Q: The target is the UPF0225 protein FHR72_001602 from Actinomycetes: MRSNEVCPCGSGTAFGACCLPLHLGERHAASAEQLMRSRYSAYVVGDSAYVWRTWHPRTRPAEVNDLEVTWRRLEILDRVAGQAGDDVGEVEFRAHHRVGVLHERSRFEMRAGRWFYVDGDLLD

The starting binder is a nanobody: QLQLVESGGGLVQAGGSMRLSCAASRNILLFTMGWHRQAPGKQRELVAKILVIRTDYADSVKGRFTISRDNTKNTVYLQMNSLKVEDTAVYYCAALMVFDQKEYWGQGTQVTVSS

Here is the predicted structure of the unmutated complex.
């Protein structure tokens, strides 16, 4: 994906001005939602290293696989906490694929100044 | 969340065939589904996996085993042909949700291949 293309996360801004600086480590996610959007974009572009290093060490898998799934759109449904000053946050979303929709409520934790994905509940 | 139940295991003679089934409690369209096995005294190993239409197999089973899925029944299958004594193991169904990489495992079904 080119830096001047629209960011896959659905922010409406260019990838280079949205999620790419987070993938490159130039900035850190300011909220659980921003982390969620940046991880979604990483799945779209195949940046498995970013997905892995933003996973909380307590729940992190040994490796991140199967990034070849083609996601079409991200829809944020709900946010609970996850702002500056919070230690935890939740984001509920739908990720749309050609053949189905992934609906999840994800949990995030602040650790040493950085947001991490912990785990989530798969919803119908 | 997601429950997986294996069936179809048992005793079979070498050279025979067997089909394992894994029933899922919900649709599995966006999961990588797989079969793993653990022989006595060995580590669990991947046997076969399927994501959407792409399949991958362990070298030791290529040409003998076939993984498939029936999304209308939320079921994944492992067809095992030309079975060898070395295929004796507990076979586990596994699912990986592609987005969050959360793993779900069945309880396992014993496959015993006798000579």
């Amino acid at each position: 994906m080119r830096s001047n293309e629209v960011c896959p996360c659905g922010s409406g801004t260019a990838f280079g001005a949205c999620c790419l600086p987070l993938h490159l480590g130039e900035r850190h996610a300011a909220s659980a939602e921003q982390l969620m959007r940046s991880r979604y974009s990483a799945y779209v572009v195949g940046d498995s290293a970013y997905v892995w290093r933003t996973w909380h060490p307590r729940t992190r898998p040994a490796e991140v696989n199967d990034l070849e799934v083609t996601w079409r759109r991200l829809e944020i449904l709900d946010r609970v906490a996850g702002q500056a000053g919070d230690d935890v946050g939740e984001v509920e979303f739908r990720a749309h694929h050609r053949v189905g929709v992934l609906h999840e409520r994800s949990r995030f934790e602040m650790r040493a100044g950085r947001w991490f994905y912990v785990d989530g509940d798969l919803l119908d | 969340q997601l429950q997986l139940v294996e069936s179809g295991g048992g005793l079979v003679q070498a050279g025979g065939s067997m089909r394992l089934s894994c029933a899922a409690s919900r649709n599995i369209l966006l999961f990588t589904m797989g079969w793993h096995r653990q022989a006595p005294g060995k580590q669990r190993e991947l046997v076969a996996k399927i994501l959407v239409i792409r399949t991958d197999y362990a070298d030791s089973v290529k040409g003998r085993f076939t993984i498939s899925r029936d999304n209308t029944k939320n079921t994944v299958y492992l067809q095992m042909n030309s079975l060898k004594v070395e295929d004796t193991a507990v076979y586990y169904c596994a699912a990986l949700m592609v987005f969050d990489q959360k793993e779900y495992w069945g309880q396992g079904t014993q496959v015993t291949v006798s000579s």

Where is the site?

A: It spans target helix residue Y43, strand residues including F93, H97, L102 and L122, and loops carrying W55, D66, W71 and D124. Numbering is sequential along each chain, not by an antibody scheme. Every structure and outcome here is computed, not measured. Each variant is built on the best design so far and compared with it.

Q: True or false: R54→Y with K102→R strengthens the nanobody's predicted binding.

A: False; predicted binding weakens, so the starting design stays. Binder R54 originally forms a salt bridge with target E68, and binder K102 hydrogen-bonds to the target's G120 backbone. The variant cannot be placed reliably, leaving the cause open.

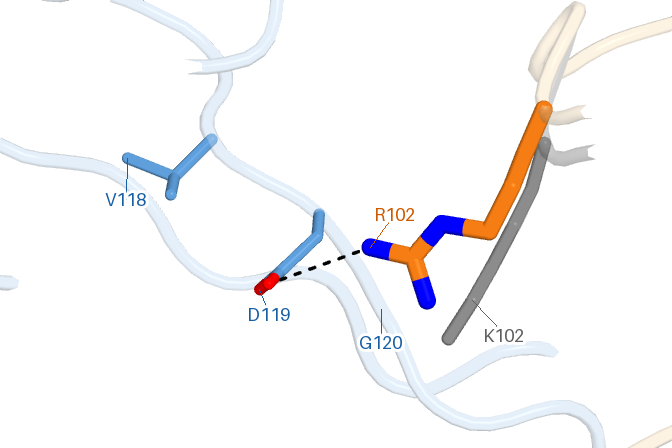
K102→R near target V118, D119 and G120, with the old side chain gray, the new one orange and target residues blue. Throughout, dashed lines are the polar contacts of just the one model drawn; the text goes by what most predictions agree on, which may be fewer bonds.

Q: Would L30→F with D100→N tighten or loosen the modelled grip?

A: Tighten it, in the model, and both are kept. Binder F30 meets the same patch as leucine, including target W71, H97 and L102. Asparagine removes a negative charge beside target E104, plausibly easing repulsion, though neither mutation can take sole credit.

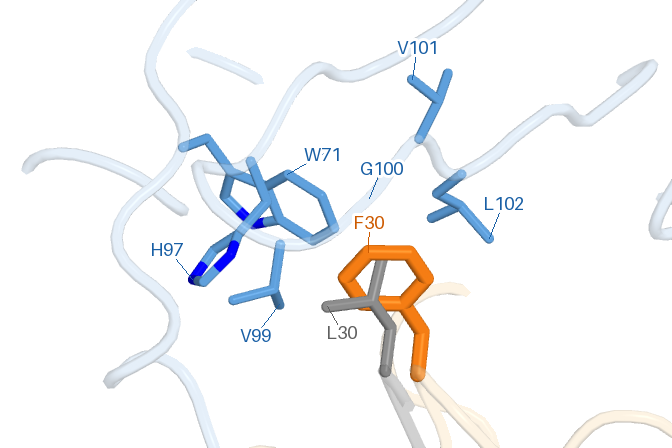
L30→F among target W71, H97 and L102.

Q: If the binder carried T32→A, would predicted binding get stronger?

A: No, it is expected to stay about the same, so threonine remains. Alanine loses the hydrogen bond to target D66 and only grazes target L67. New contacts from binder L51 and V98 to that leucine may compensate.

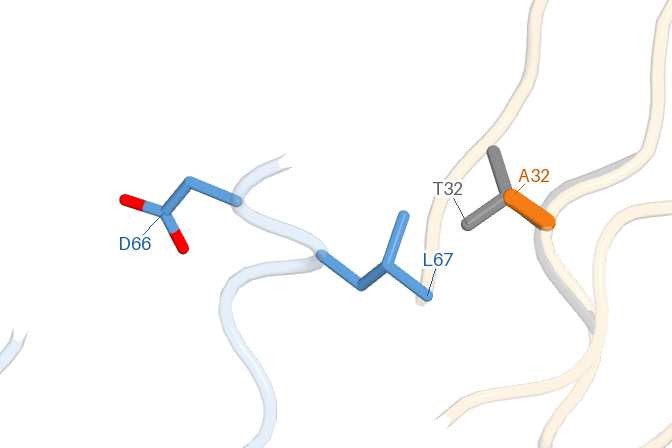
T32→A beside target D66 and L67.

Q: Does L51→F with V98→Q do anything to binding at all?

A: Yes, it weakens predicted binding, and both are dropped. Binder F51 keeps target V69 but loses target D66. Glutamine gains a backbone hydrogen bond with target Y43, yet may be too polar for the largely hydrophobic patch valine skims.

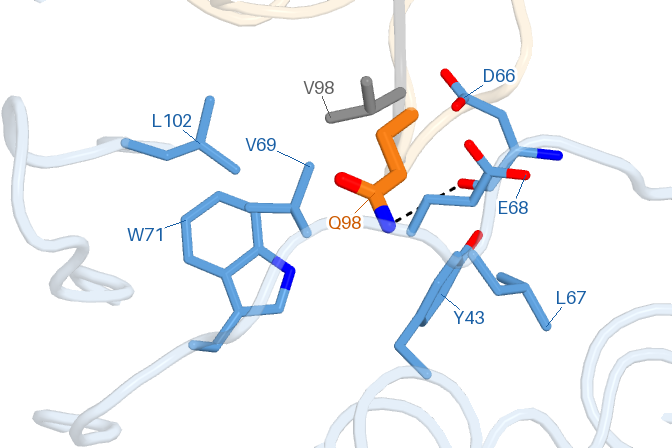
V98→Q near target Y43, V69, W71 and L102.

Q: True or false: I53→D strengthens predicted binding.

A: True, computed binding improves, and aspartate carries forward. Isoleucine only brushes target R98, and aspartate has no stable partner. Binder R26 regains a salt bridge with target D124, but the local contacts don't explain the gain.

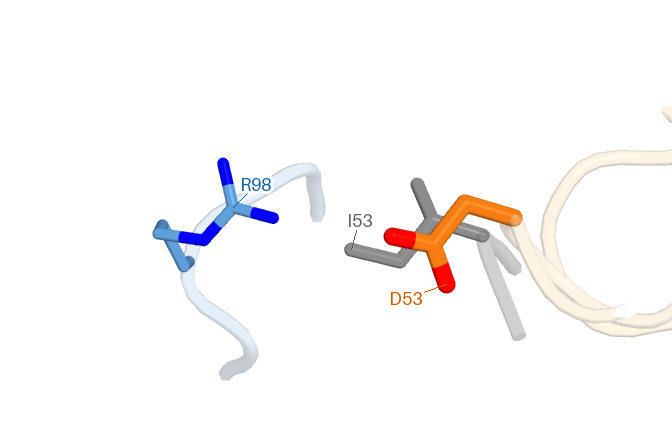
I53→D near target R98.

Q: Would N100→G with Q101→N tighten or loosen the grip?

A: Likely neither, by prediction, so neither is kept. Glycine gives up a hydrogen bond to the target's G120 backbone. Binder N101 still lies against target W55 and P61, while its hydrogen bond moves along the target backbone from N65 to T59, perhaps an even trade.

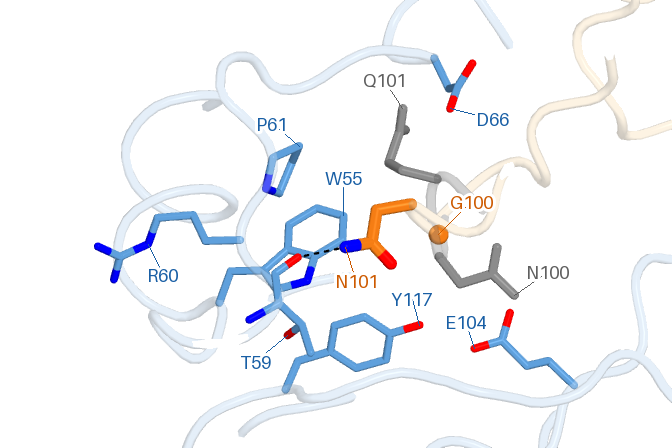
N100→G and Q101→N with target W55, T59, P61 and Y117.

Q: With R26→L and L29→V, would binding get stronger?

A: No, it is predicted to weaken, and both are discarded. Position 26 loses its salt bridge to target D124 and its contact with target L122, while the shorter binder V29 scarcely reaches target V99. Either change could be responsible.

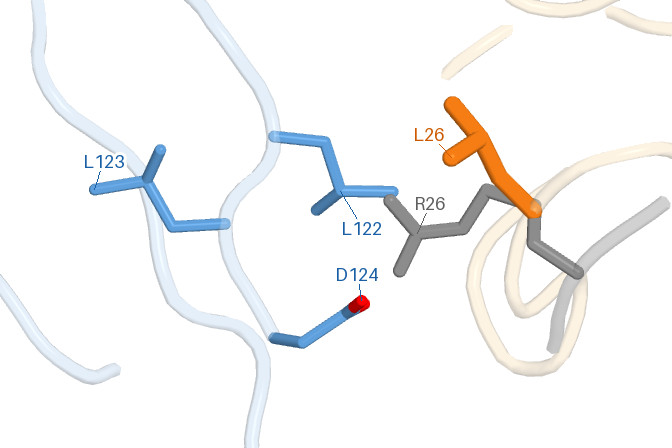
R26→L near target L122, L123 and D124.

Q: Does L96→S affect binding at all?

A: Yes, it strengthens predicted binding and is kept. Leucine only skims target D66, and serine makes no lasting contact. Binder Q101, however, gains contacts along target E63, V64 and N65, so a smaller residue may let the CDR3 loop settle better.

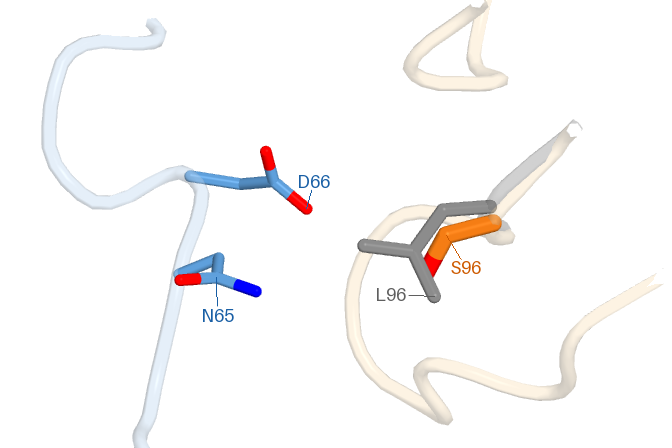
L96→S near target N65 and D66.

Q: True or false: R54→H with V98→R strengthens predicted binding.

A: False; predicted binding gets far weaker, so both are dropped. Histidine stays with target E68, bonding to its backbone. Arginine trades valine's contacts with target D66, W71 and L102 for target Y43 and L67, and neighboring contacts rearrange. A long, charged side chain may fit poorly here, though its effect isn't isolated.

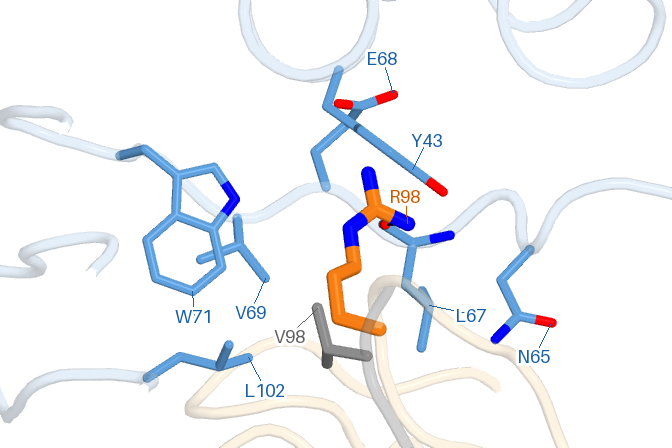
V98→R among target Y43, L67, W71 and L102.

Q: Would F99→Q tighten or loosen the grip?

A: Loosen it greatly, the prediction says, so phenylalanine stays. It nestles among target Y43, W71, F93, A95 and L102. Glutamine retains only the leucine, shifts toward target E104 and Y117, and loses the backbone hydrogen bond with target Y43. This pocket appears to need a hydrophobic occupant.

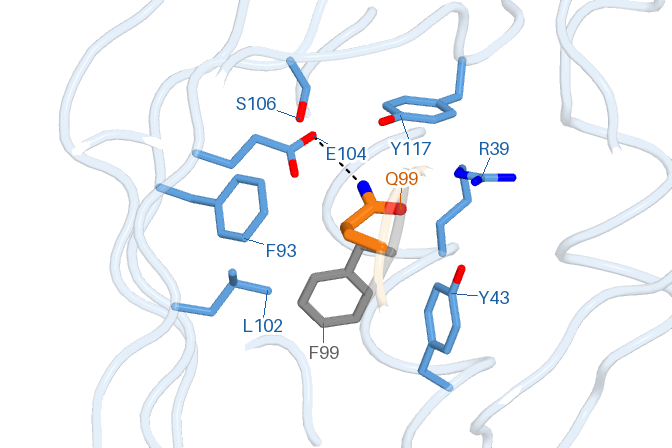
F99→Q with target Y43, F93, L102, E104 and Y117.

Q: If the binder carried Q101→G, would it bind more strongly?

A: No, modelled binding weakens, and glutamine stays. It rests against target W55, P61, V64 and N65 and hydrogen-bonds to the target backbone at E63 and N65. Glycine, lacking a side chain, keeps just a faint contact with the tryptophan.

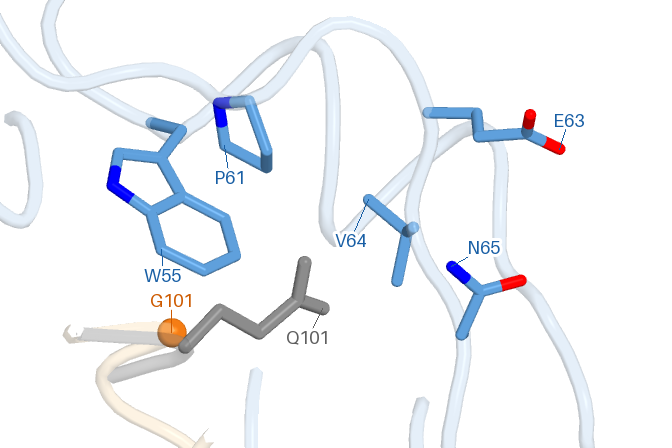
Q101→G beside target W55, P61, E63 and N65.

Q: Does Q101→M make any difference?

A: Yes, it weakens predicted binding and is set aside. Methionine reaches target W55 and V64 but cannot reproduce glutamine's hydrogen bonds. Similar length seems insufficient without the amide.

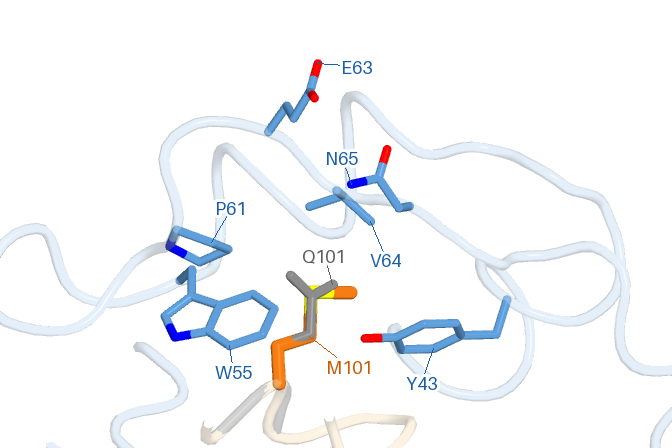
Q101→M beside target W55, E63, V64 and N65.

Q: True or false: V52→F with M97→R strengthens predicted binding.

A: True, computed binding improves, and both carry forward. Where valine grazes target H97 and V99, phenylalanine sits against both and target V69. Arginine keeps methionine's contact with target L122, adding target L102 and a salt bridge to target D124. Either or both may supply the gain.

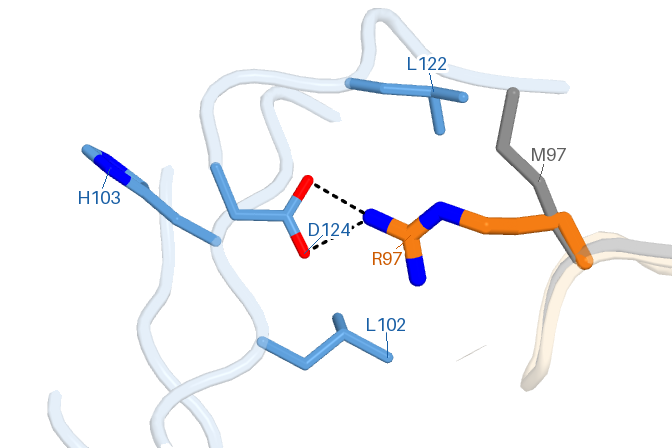
M97→R with target L102, L122 and D124.

Q: Would L51→W tighten or loosen the grip?

A: Loosen it, in the model, so leucine remains. Both side chains only brush target D66 and V69, with tryptophan also skimming target E68. Binder R97 loses contact with target L102, hinting that the bulk disturbs the fit.

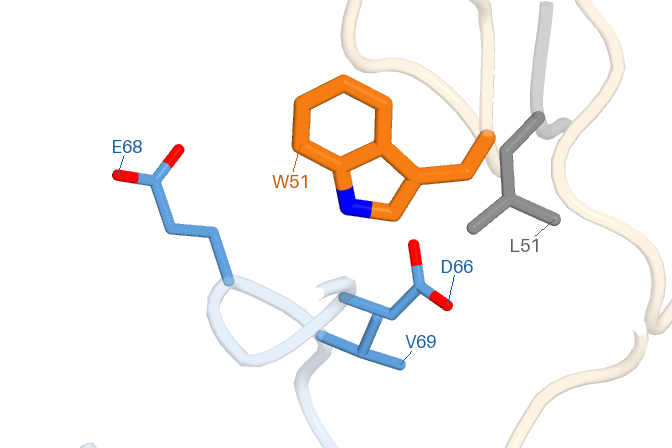
L51→W near target D66, E68 and V69.

Q: If the binder carried F99→L, would binding get stronger?

A: No, predicted binding stays about level, and phenylalanine is retained. Leucine misses target F93 and A95 but holds target Y43, W71 and L102, adding a backbone hydrogen bond with target D66. Hydrophobic character apparently matters more than an aromatic ring.

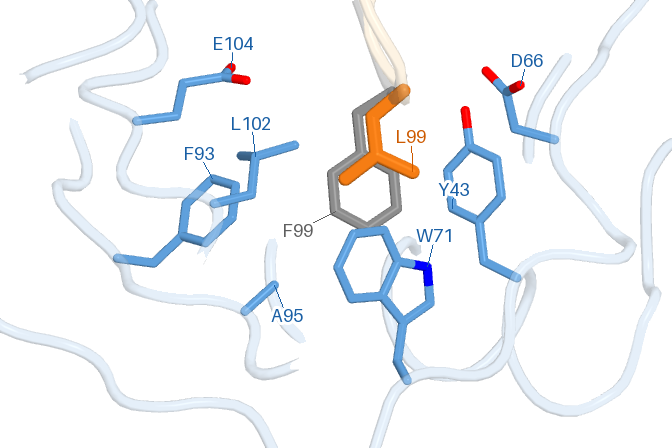
F99→L among target Y43, W71, F93 and L102.

Q: Does N100→T do anything to binding?

A: Not really; it is predicted to be neutral, so asparagine stays. Contact shifts from target Y117 to target G120, suggesting the position accepts different small, uncharged residues.

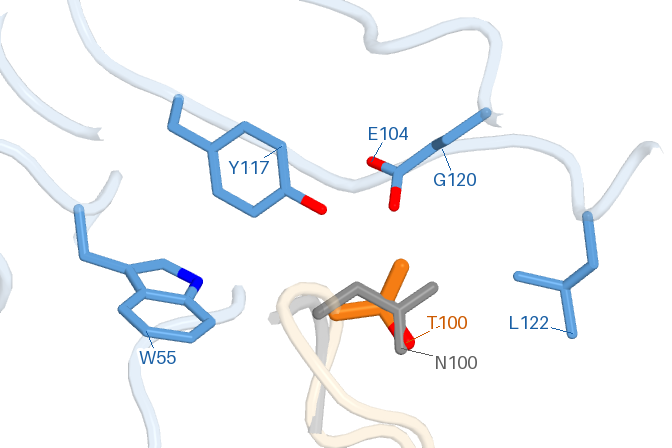
N100→T near target E104, Y117 and G120.

Q: True or false: F52→L strengthens predicted binding.

A: False; predicted binding is essentially unchanged, and phenylalanine stays. Leucine keeps target V69 and H97 but loses target V99, while binder L51 regains target D66, possibly offsetting that loss.

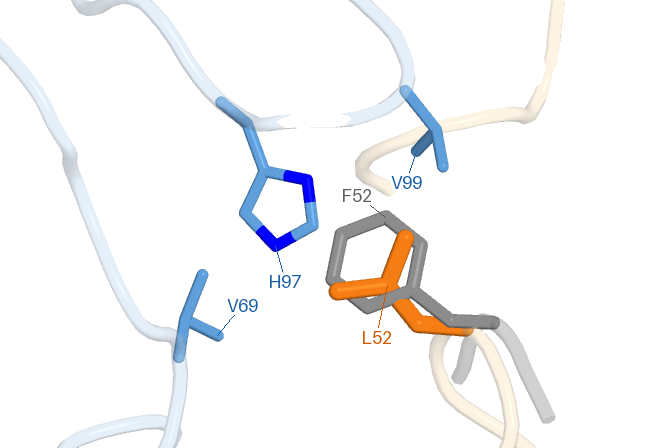
F52→L beside target V69, H97 and V99.

Q: Which design ranks best overall?

A: The one carrying L30→F, V52→F, I53→D, L96→S, M97→R and D100→N. Its interface is confidently modelled, and its predicted binding is far better than the start's. Its sequence is: QLQLVESGGGLVQAGGSMRLSCAASRNILFFTMGWHRQAPGKQRELVAKILFDRTDYADSVKGRFTISRDNTKNTVYLQMNSLKVEDTAVYYCAASRVFNQKEYWGQGTQVTVSS

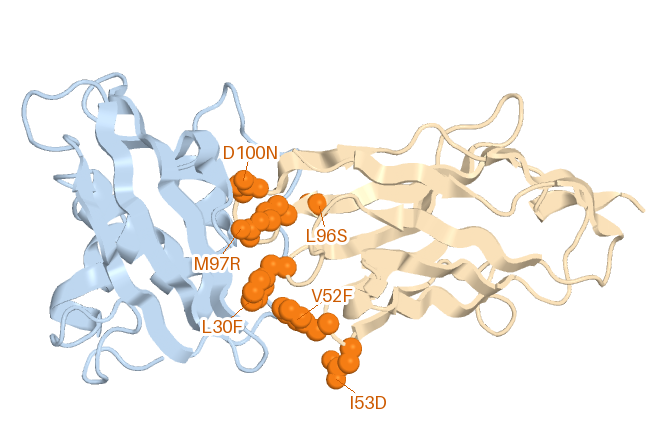
The final complex, with the target pale blue, the binder pale orange and side chains that differ from the start as orange spheres.

Q: What does this target want from a binder?

A: The predictions favor a hydrophobic anchor, phenylalanine or leucine, at binder position 99 against target Y43, W71 and L102, and an amide at binder 101 that hydrogen-bonds to the target's backbone. Paired mutations suggest, less firmly, hydrophobic residues at binder 30 and 52 near target H97, valine at binder 98, arginines at binder 26 and 97 facing target D124, and a small, uncharged residue at binder 100. Binder D53 and S96 are favored too, apparently indirectly.

On the binder, the predictions argue against glutamine at 99, glycine or methionine at 101, bulky aromatics at 51 and, more tentatively, long polar residues at 98, replacing R54, or a negative charge beside target E104.